Mutating an antibody Fv against a bacterial nucleotidyltransferase domain

The target was a bacterial polymerase beta nucleotidyltransferase domain-containing protein, possibly represented here by a single domain.

Target sequence: MKYGLKDKYLKEIIKVLNGYKEIDEAVLFGSRALGNYKNTSDIDIALKGKSVTNFLTASLKSKIEDESIIPYFFDFIAYDKLNHRDLMEHIDKYGIRIYKRDDN

The site brought together Lys2 and Tyr3, the stretch from Phe29 to Asn36, Asp44, a helical face running from Asp86 to Tyr94, and the adjoining Gly95 and Ile96.

Starting Fv: VH: QVQLVQSGAEVKKPGASVKVSCKASGYTFTDYYMHWVRQAPGQGLEWMGYIDPEEGETSYHQNFKDRVTMTRDTSISTAYMELSRLRSDDTAVYYCARQLWPDTPVFFLAIWGQGTTVTVSS VL: DIVMSQSPSSLSASVGDRVTITCKSSQSLYLKYVKVNLLAWYQQKPGKSPKLLIYWASNLESGVPDRFSGSGSGTDFTLTISSLQPEDFATYYCQQSKEGATFGQGTKLEIK

Co-folded model of the target and the binder:
């Protein structure tokens, strides 16, 4: 169990993310990355990839919340579309990479 | 129960190296960064750096980066800190410490080893 | 480097006294997106390893007596012992975790 999440949920999240070729990396951030989460805390994930759009993040949220047994709400953001420098710096410094597309 | 057990006291001459071990038990060794902190006699705590035991990646404080090597053996849940080209002012107690939460770059040090006294004298 | 300054360097107090120790950082330790401060307090008794008392500036670690409390935000932090006990004789360290880990120089608490 990491970040207050069972291993099976982390594996399911990674499996869903891998189904989107637009996603190069996924970075967990916020309270679950820092350890100050509550059981009811959302799962905050920044998605890196030049083709990741805000529409894709909304679509992914709906897919994972409606089509999986994961009992949490997600907040996906498109990292390469952010214009919020302080949030980008926070993700870069305190985020935990949970997924990277392997092209090898 | 979570526990860190360090190797025994060392006496070294200037110019030598020392390698201190830290055996972890009671938790998943590869999930948490392992830190090293030293304390010279009568002095405060000085952070030396950490190792990510899953990947083997390290980050060293600038004061030590030329002389310290941190390694691990995941098969026996053991971290190592080696300090080379020892000087008399390297005389200190060396602690390993595990951070509070897995994988986080937040370095609150929750679990400490008992310390290893290293004495460097000519 | 973030400099951590503790005050006082040492103090003597009696059993039952209220004791305060202050810690000042050269940079703000506040993270606004998660509303926490990257500050911890440690207790170290002679010949023993340090013990984590408080994290996030104000959260008590498991097993720490509730006479210990932490307060402050940004650059200014306080450790308080509300009713000093004989076992509280120790040196206390603050530590920032915004840029690596830097400890204050310590505050030695002697019991009269």
């Amino acid at each position: 169990m990491k970040y207050g999440l069972k291993d099976k949920y982390l594996k399911e999240i990674i499996k869903v993310l891998n189904g989107y070729k637009e996603i190069d990396e996924a970075v967990l951030f916020g309270s679950r990355a820092l350890g100050n989460y509550k059981n009811t805390s959302d799962i905050d994930i920044a998605l890196k990839g030049k083709s990741v759009t805000n529409f894709l993040t909304a679509s992914l949220k709906s897919k994972i919340e409606d089509e999986s047994i994961i009992p949490y709400f997600f907040d996906f953001i498109a990292y390469d579309k952010l214009n919020h420098r302080d949030l980008m710096e926070h993700i870069d410094k305190y985020g935990i990479r949970i997924y990277k597309r392997d092209d090898n | 129960q979570v526990q860190l057990v360090q190797s025994g006291a060392e006496v070294k001459k200037p110019g030598a190296s020392v390698k201190v071990s830290c055996k972890a038990s009671g938790y998943t060794f590869t999930d948490y960064y392992m830190h090293w902190v030293r304390q010279a006699p009568g002095q405060g705590l000085e952070w030396m750096g950490y190792i990510d035991p899953e990947e083997g990646e390290t980050s060293y404080h600038q004061n030590f980066k030329d002389r310290v090597t941190m390694t691990r053996d995941t098969s026996i849940s053991t971290a190592y800190m080696e300090l080379s080209r020892l000087r008399s002012d390297d005389t200190a107690v060396y602690y390993c410490a595990r951070q509070l939460w897995p994988d986080t770059p937040v370095f609150f040090l929750a679990i400490w080893g008992q310390g290893t006294t290293v004495t460097v004298s000519s | 480097d973030i400099v951590m300054s503790q005050s006082p360097s040492s103090l003597s107090a009696s059993v039952g006294d209220r004791v305060t120790i202050t810690c000042k950082s050269s940079q703000s330790l506040y993270l606004k997106y998660v509303k926490v401060n990257l500050l911890a307090w440690y207790q170290q008794k002679p010949g023993k390893s340090p013990k984590l008392l408080i994290y996030w500036a104000s959260n008590l670690e498991s097993g720490v007596p509730d006479r210990f409390s932490g307060s402050g935000s940004g650059t200014d932090f306080t450790l308080t012992i509300s009713s000093l006990q004989p076992e509280d004789f120790a040196t206390y360290y603050c530590q920032q975790s915004k840029e690596g880990a830097t400890f204050g120089q310590g505050t030695k608490l002697e019991i009269k």

Antibody residues are marked HC (heavy chain) or LC (light chain) and numbered sequentially along each chain; unmarked residues belong to the target. Initially, CDR-H3 reached from Lys2 to Gly35 and Tyr94, CDR-L1 lay between Leu34 and the helix, and CDR-L3 met Lys93. All structures and outcomes here are computed predictions, untested by experiment. Each step mutated the baseline, meaning the best design so far.

Step 1. HC Trp101Ile + HC Pro105Arg + HC Phe107His + LC Val34Asp was predicted to boost binding and became the baseline. In CDR-L1, valine had rested against Gly30 and Leu34; aspartate kept Leu34 and hydrogen-bonded to His90, whose imidazole is a natural partner for a carboxylate. In CDR-H3, isoleucine still lay on Gly35 but lacked tryptophan's hydrogen bond, arginine only grazed Lys93 and Tyr94, and HC 107 made no lasting contact. The LC Lys32 salt bridge to Asp86 disappeared. The His90 bond plausibly outweighed these losses, though no mutation was isolated.

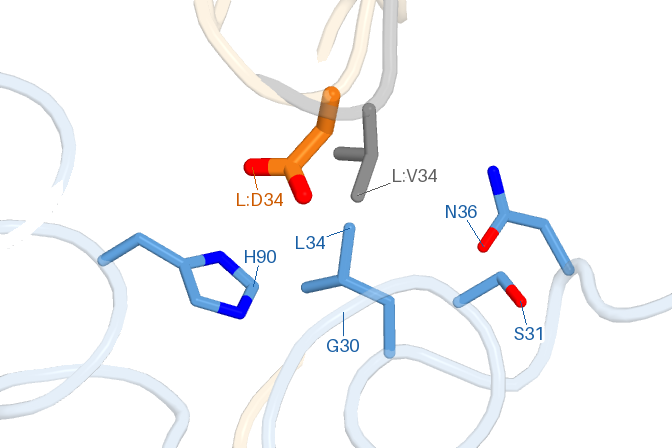
LC Val34Asp near target Gly30, Leu34 and His90, with the old side chain gray, the new one orange and target residues blue. In every panel, a dashed line is a polar contact in that particular model; some don't hold up in repeat predictions, and the text doesn't count them.

Step 2. With HC Glu54Asp + HC Asp103Glu + HC Val106Tyr + LC Tyr33Trp, predicted binding was sharply reduced, and the baseline stood. HC Val106 had nestled against Leu34 and Tyr94, and LC Tyr33 against Phe29 and Leu87. The mutant could not be placed reliably, so crowding by the larger rings is only a guess.

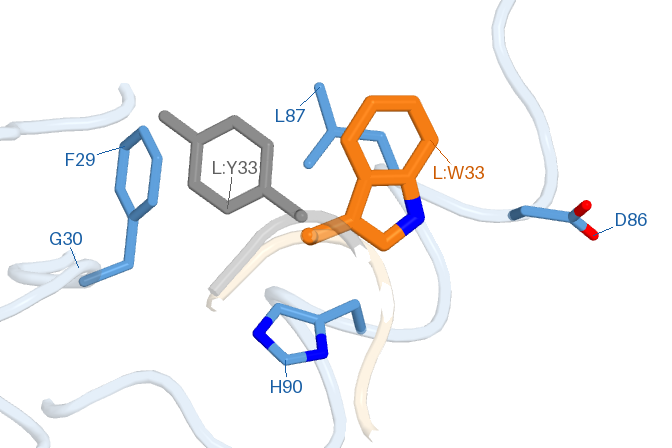
LC Tyr33Trp with target Phe29, Leu87 and His90.

Step 3. HC Arg105Gln + LC Asp34Asn left predicted binding essentially unchanged and was not kept. Asparagine preserved the Leu34 contact and the His90 hydrogen bond, while glutamine settled onto Tyr94, which arginine had only skimmed. This suggested that hydrogen bonding mattered more than negative charge at LC 34.

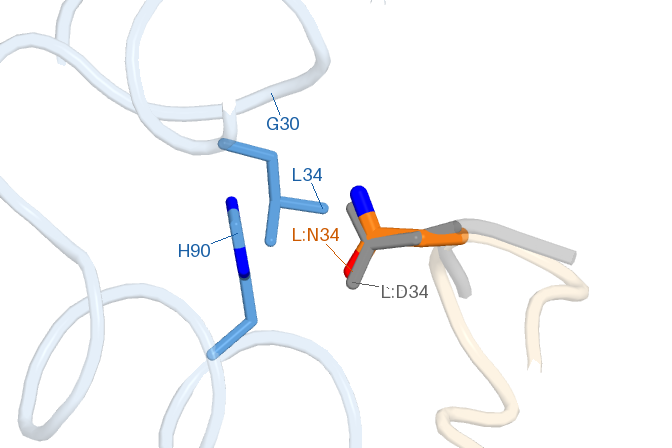
LC Asp34Asn beside target Gly30, Leu34 and His90.

Step 4. HC Asp31Leu + LC Leu31Ile was predicted to destabilize the complex and was dropped. In CDR-H1, leucine brushed Lys2 as lightly as aspartate had. The light-chain isoleucine retained Leu34 and Tyr94 and added His90, while LC Asp34 gained a hydrogen bond to the Ser31 backbone. These richer contacts did not explain the decline, although removing an acid near Lys2 may have cost some electrostatic attraction.

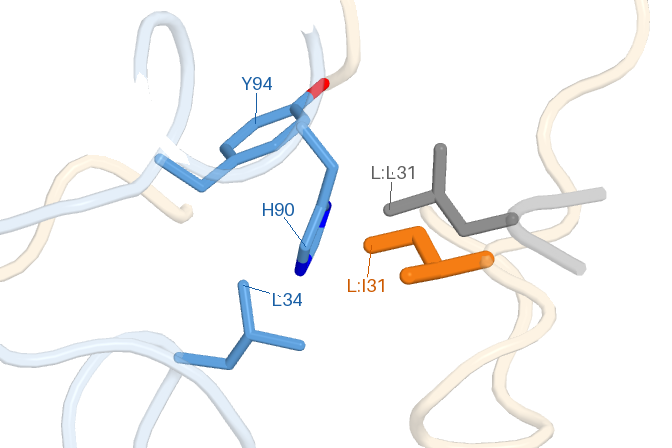
LC Leu31Ile among target Leu34, His90 and Tyr94.

Step 5. With HC Gln99Asn + HC Ala110Gly, the modelled interface improved, and both mutations were carried forward. Neither position, at opposite ends of CDR-H3, made a lasting target contact before or after. Elsewhere, HC Glu54 in CDR-H2 formed a salt bridge with Lys2, and HC Asp103 closed against the same lysine. Smaller residues at the loop's base may have let it settle differently.

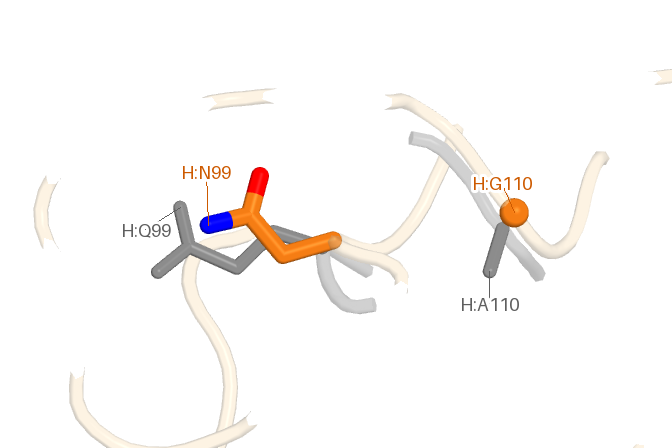
HC Gln99Asn + HC Ala110Gly, with no target residue near enough to draw.

Step 6. HC Asp103Ser + LC Asp34Val was predicted to diminish binding, so the baseline remained. Serine in CDR-H3 kept Tyr3 but let go of Lys2. Valine recovered its original contact with Gly30 but could not hydrogen-bond to His90, and LC Leu31 slipped off Leu34. Either lost carboxylate could have been responsible on this evidence.

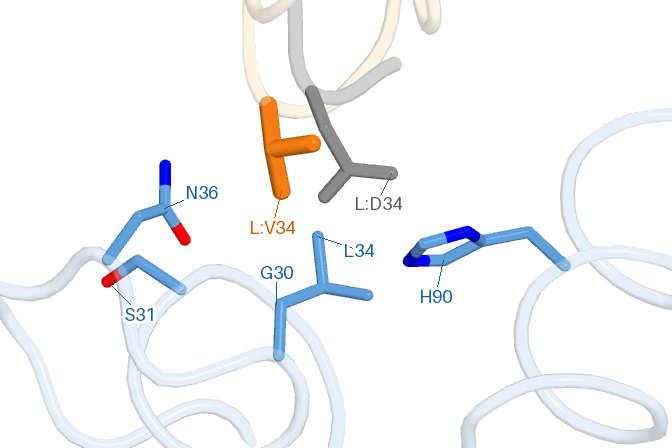
LC Asp34Val near target Gly30, Leu34 and His90.

Step 7. LC Tyr33Val + LC Val36Trp reduced predicted binding and was discarded. At LC 33, valine touched Asp86, Leu87 and His90 but lost Phe29, a suitable partner for an aromatic ring. The tryptophan merely skimmed Asn36, gaining little for its bulk. A new hydrogen bond from HC Arg105 to the Lys93 backbone apparently did not compensate.

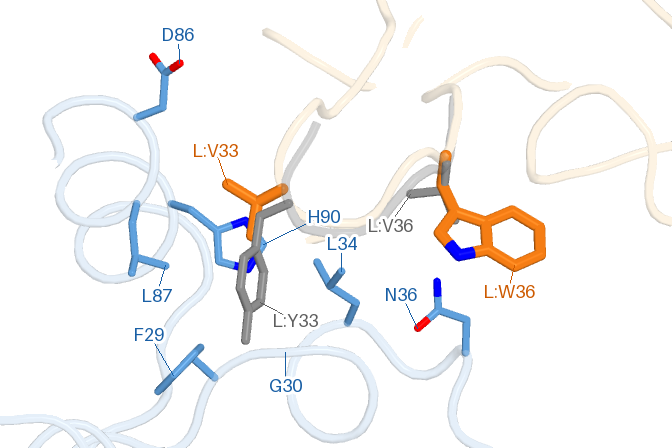
LC Tyr33Val + LC Val36Trp with target Phe29, Asn36, Leu87 and His90.

Step 8. After HC Ile101Pro + LC Lys98Tyr, predicted binding was about the same, and the baseline was retained. The CDR-L3 lysine had made a backbone hydrogen bond with Lys93; tyrosine kept it, added another with Tyr94, and hydrogen-bonded to Glu89. Proline, meanwhile, largely withdrew from Gly35. A gain in one loop may have cancelled a loss in the other.

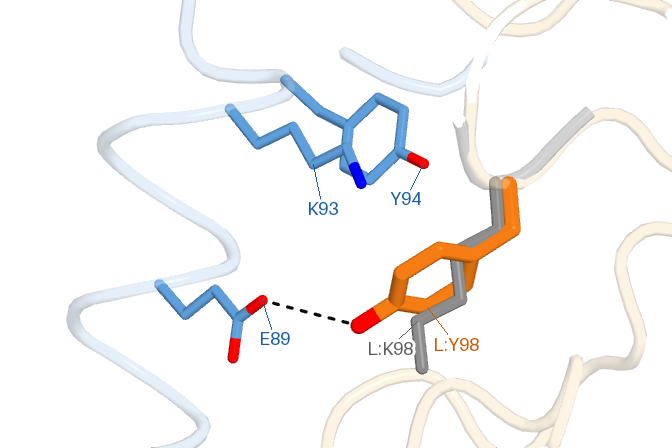
LC Lys98Tyr beside target Glu89, Lys93 and Tyr94.

Step 9. With HC Ile101Leu + LC Asp34Pro, the modelled interface deteriorated, and neither mutation was kept. Leucine covered Gly35 as isoleucine had. Proline stayed against Leu34 but gave up the His90 hydrogen bond, making it the likelier cause; its ring may also have constrained CDR-L1.

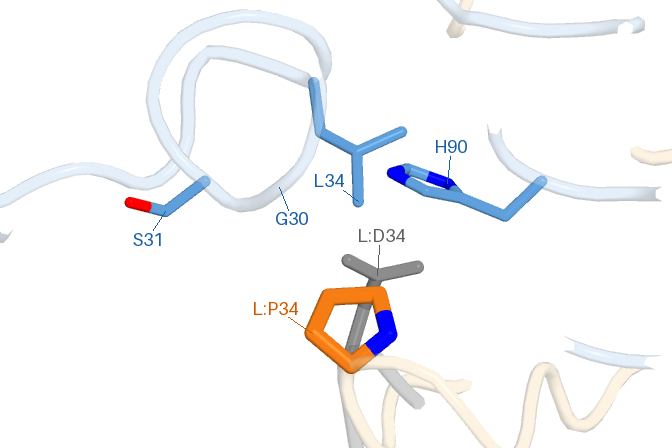
LC Asp34Pro near target Gly30, Leu34 and His90.

Step 10. HC Asp103Glu + HC Arg105Leu + LC Asp34Val + LC Lys98Tyr was predicted to destabilize the complex and was set aside. Glutamate maintained contact with Lys2 and Tyr3, and tyrosine again bonded to Glu89. Leucine, however, exchanged the hydrogen bond that arginine now made to the Gly95 backbone for contact with Tyr94. With valine, the His90 bond vanished and LC Leu31 again left Leu34. Nonpolar contact seemed a poor substitute for these polar interactions.

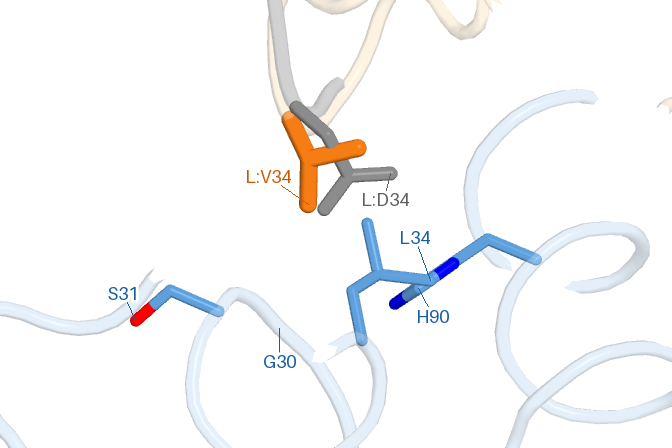
LC Asp34Val with target Gly30, Ser31, Leu34 and His90.

Step 11. HC Asp103Ser + LC Ala101Leu made no appreciable difference to predicted binding, leaving the baseline in place. Serine again held Tyr3 and released Lys2, while LC 101 in CDR-L3 engaged the target in neither form. Unless leucine hid a penalty, the HC 103 acid was dispensable, which pointed to LC Asp34Val as the main liability in step 6.

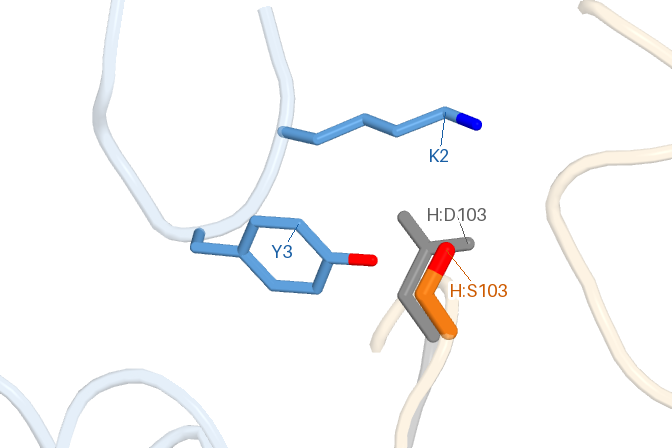
HC Asp103Ser beside target Lys2 and Tyr3.

Step 12. HC Arg105Leu + LC Tyr33Gly + LC Asp34Glu + LC Ser97Pro was predicted to diminish binding severely and was rejected. No dependable arrangement of the complex emerged, so the new contacts were unknown. The mutations removed the ring lying against Phe29 and Leu87 and altered the hydrogen-bond partners of His90 and Gly95. Glycine and proline could also have reshaped the light-chain loops.

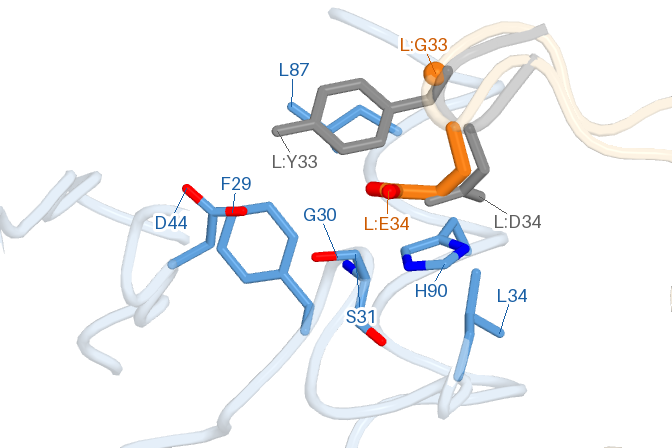
LC Asp34Glu + LC Tyr33Gly with target Phe29, Leu34, Leu87 and His90.

Step 13. With HC Asp31Asn + LC Tyr33Asp, the modelled interface deteriorated greatly, and the baseline held. Asparagine lost an already faint contact with Lys2. The new aspartate left Phe29 and scarcely reached Leu87. Replacing a broad ring with a short, charged group beside hydrophobic residues probably did most of the damage, since it sacrifices packing and is costly to strip of water.

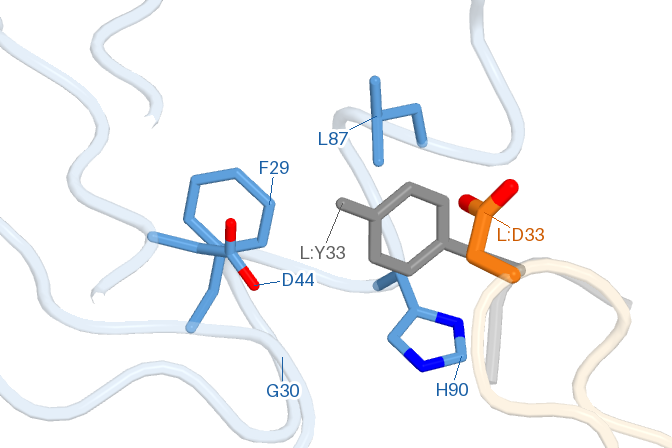
LC Tyr33Asp with target Phe29, Asp44 and Leu87.

Step 14. LC Ser97Thr + LC Lys98Tyr was predicted to stabilize the complex and became the baseline. Threonine, like serine, only brushed Tyr94. Where lysine had offered just the backbone bond with Lys93, tyrosine also made its hydrogen bonds with Glu89 and Tyr94 and now lay against Glu89 and Lys93. Tyrosine suits such a surface, as its ring can cover the aliphatic stems of charged residues while its hydroxyl bonds to a carboxylate. It probably drove the gain, though threonine may have helped position it.

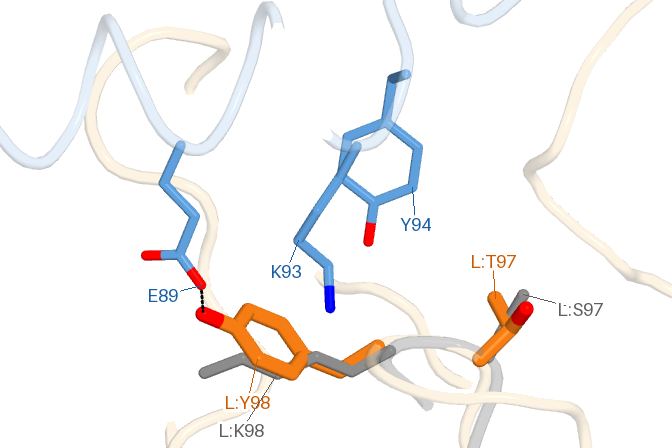
LC Ser97Thr + LC Lys98Tyr beside target Glu89, Lys93 and Tyr94.

Step 15. HC Asp31Gly + HC Ile101Val + HC Arg105Ile + LC Tyr33Arg reduced predicted binding drastically and was not adopted. The mutant's placement was too uncertain to assign contacts. Arginine would be an awkward replacement for the ring against Phe29 and Leu87, and an isoleucine side chain cannot hydrogen-bond to Gly95, but the smaller residues near Lys2 and Gly35 may also have contributed.

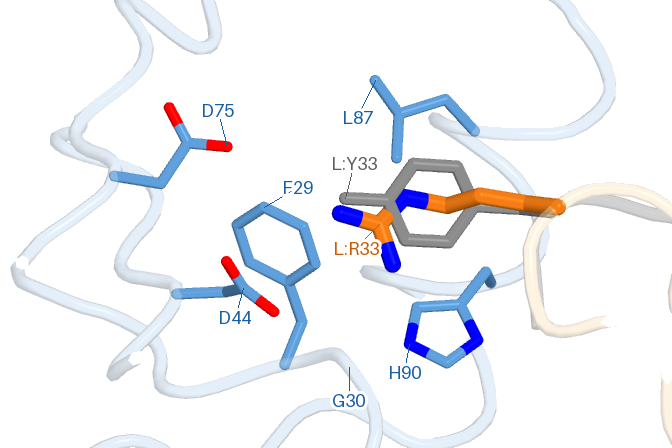
LC Tyr33Arg with target Phe29, Asp44, Asp75 and Leu87.

Step 16. LC Tyr33Asn + LC Glu99Asp was predicted to diminish binding and was dropped. Asparagine retained Leu87 but lost Phe29, whereas the CDR-L3 acid remained on the fringe of Lys93 at either length. The missing aromatic ring was again the more plausible explanation.

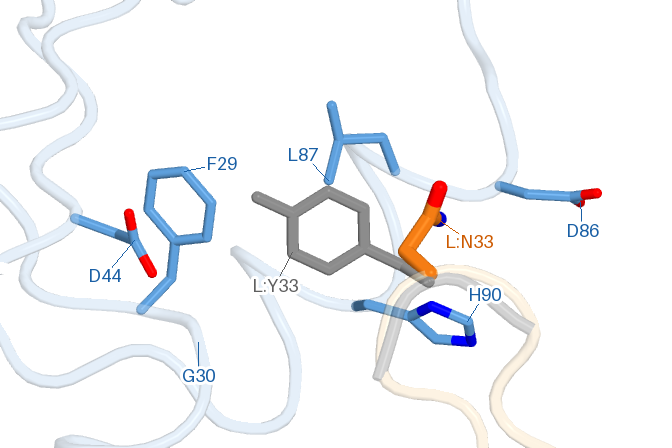
LC Tyr33Asn near target Phe29, Leu87 and His90.

The best design was the step 14 baseline, carrying HC Gln99Asn + HC Trp101Ile + HC Pro105Arg + HC Phe107His + HC Ala110Gly + LC Val34Asp + LC Ser97Thr + LC Lys98Tyr. Its predicted binding was greatly improved over the start, and its interface was modelled with moderate confidence.

Final Fv: VH: QVQLVQSGAEVKKPGASVKVSCKASGYTFTDYYMHWVRQAPGQGLEWMGYIDPEEGETSYHQNFKDRVTMTRDTSISTAYMELSRLRSDDTAVYYCARNLIPDTRVHFLGIWGQGTTVTVSS VL: DIVMSQSPSSLSASVGDRVTITCKSSQSLYLKYDKVNLLAWYQQKPGKSPKLLIYWASNLESGVPDRFSGSGSGTDFTLTISSLQPEDFATYYCQQTYEGATFGQGTKLEIK

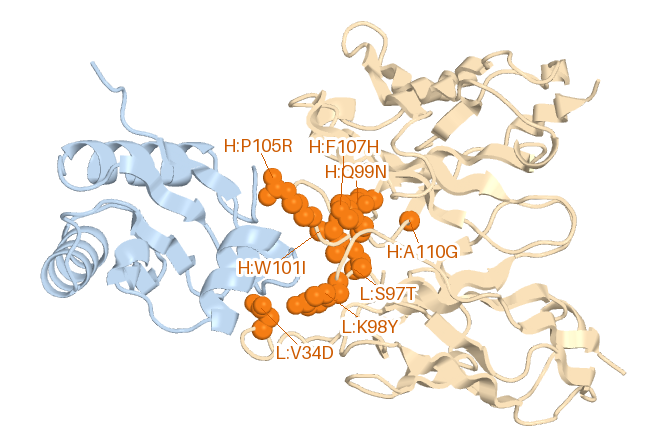
The final complex, with the target pale blue, the Fv pale orange and side chains that differ from the start as orange spheres.

Against this target, the predictions favor tyrosine at LC 33 to cover Phe29 and Leu87, a short hydrogen-bonding residue such as aspartate or asparagine at LC 34 for His90, and tyrosine at LC 98, alongside LC Thr97, for Glu89 and Lys93. Around them, HC Val106, LC Leu31, LC Leu38 and LC Trp56 supplied hydrophobic cover for the patch formed by Leu34 and Tyr94.

In CDR-H3, they favor isoleucine at HC 101 against Gly35, hydrogen bonds from HC Thr104 and HC Arg105 to the target backbone, and small residues at the loop's base. HC Glu54 and HC Asp103 paired with Lys2, although the latter appeared replaceable.

The predictions argue against nonpolar residues at LC 34, aliphatic ones at HC 105 and, above all, replacing LC Tyr33, since every design that did so fared worse, even with tryptophan. Because mutations always came in groups, each of these preferences remains an inference.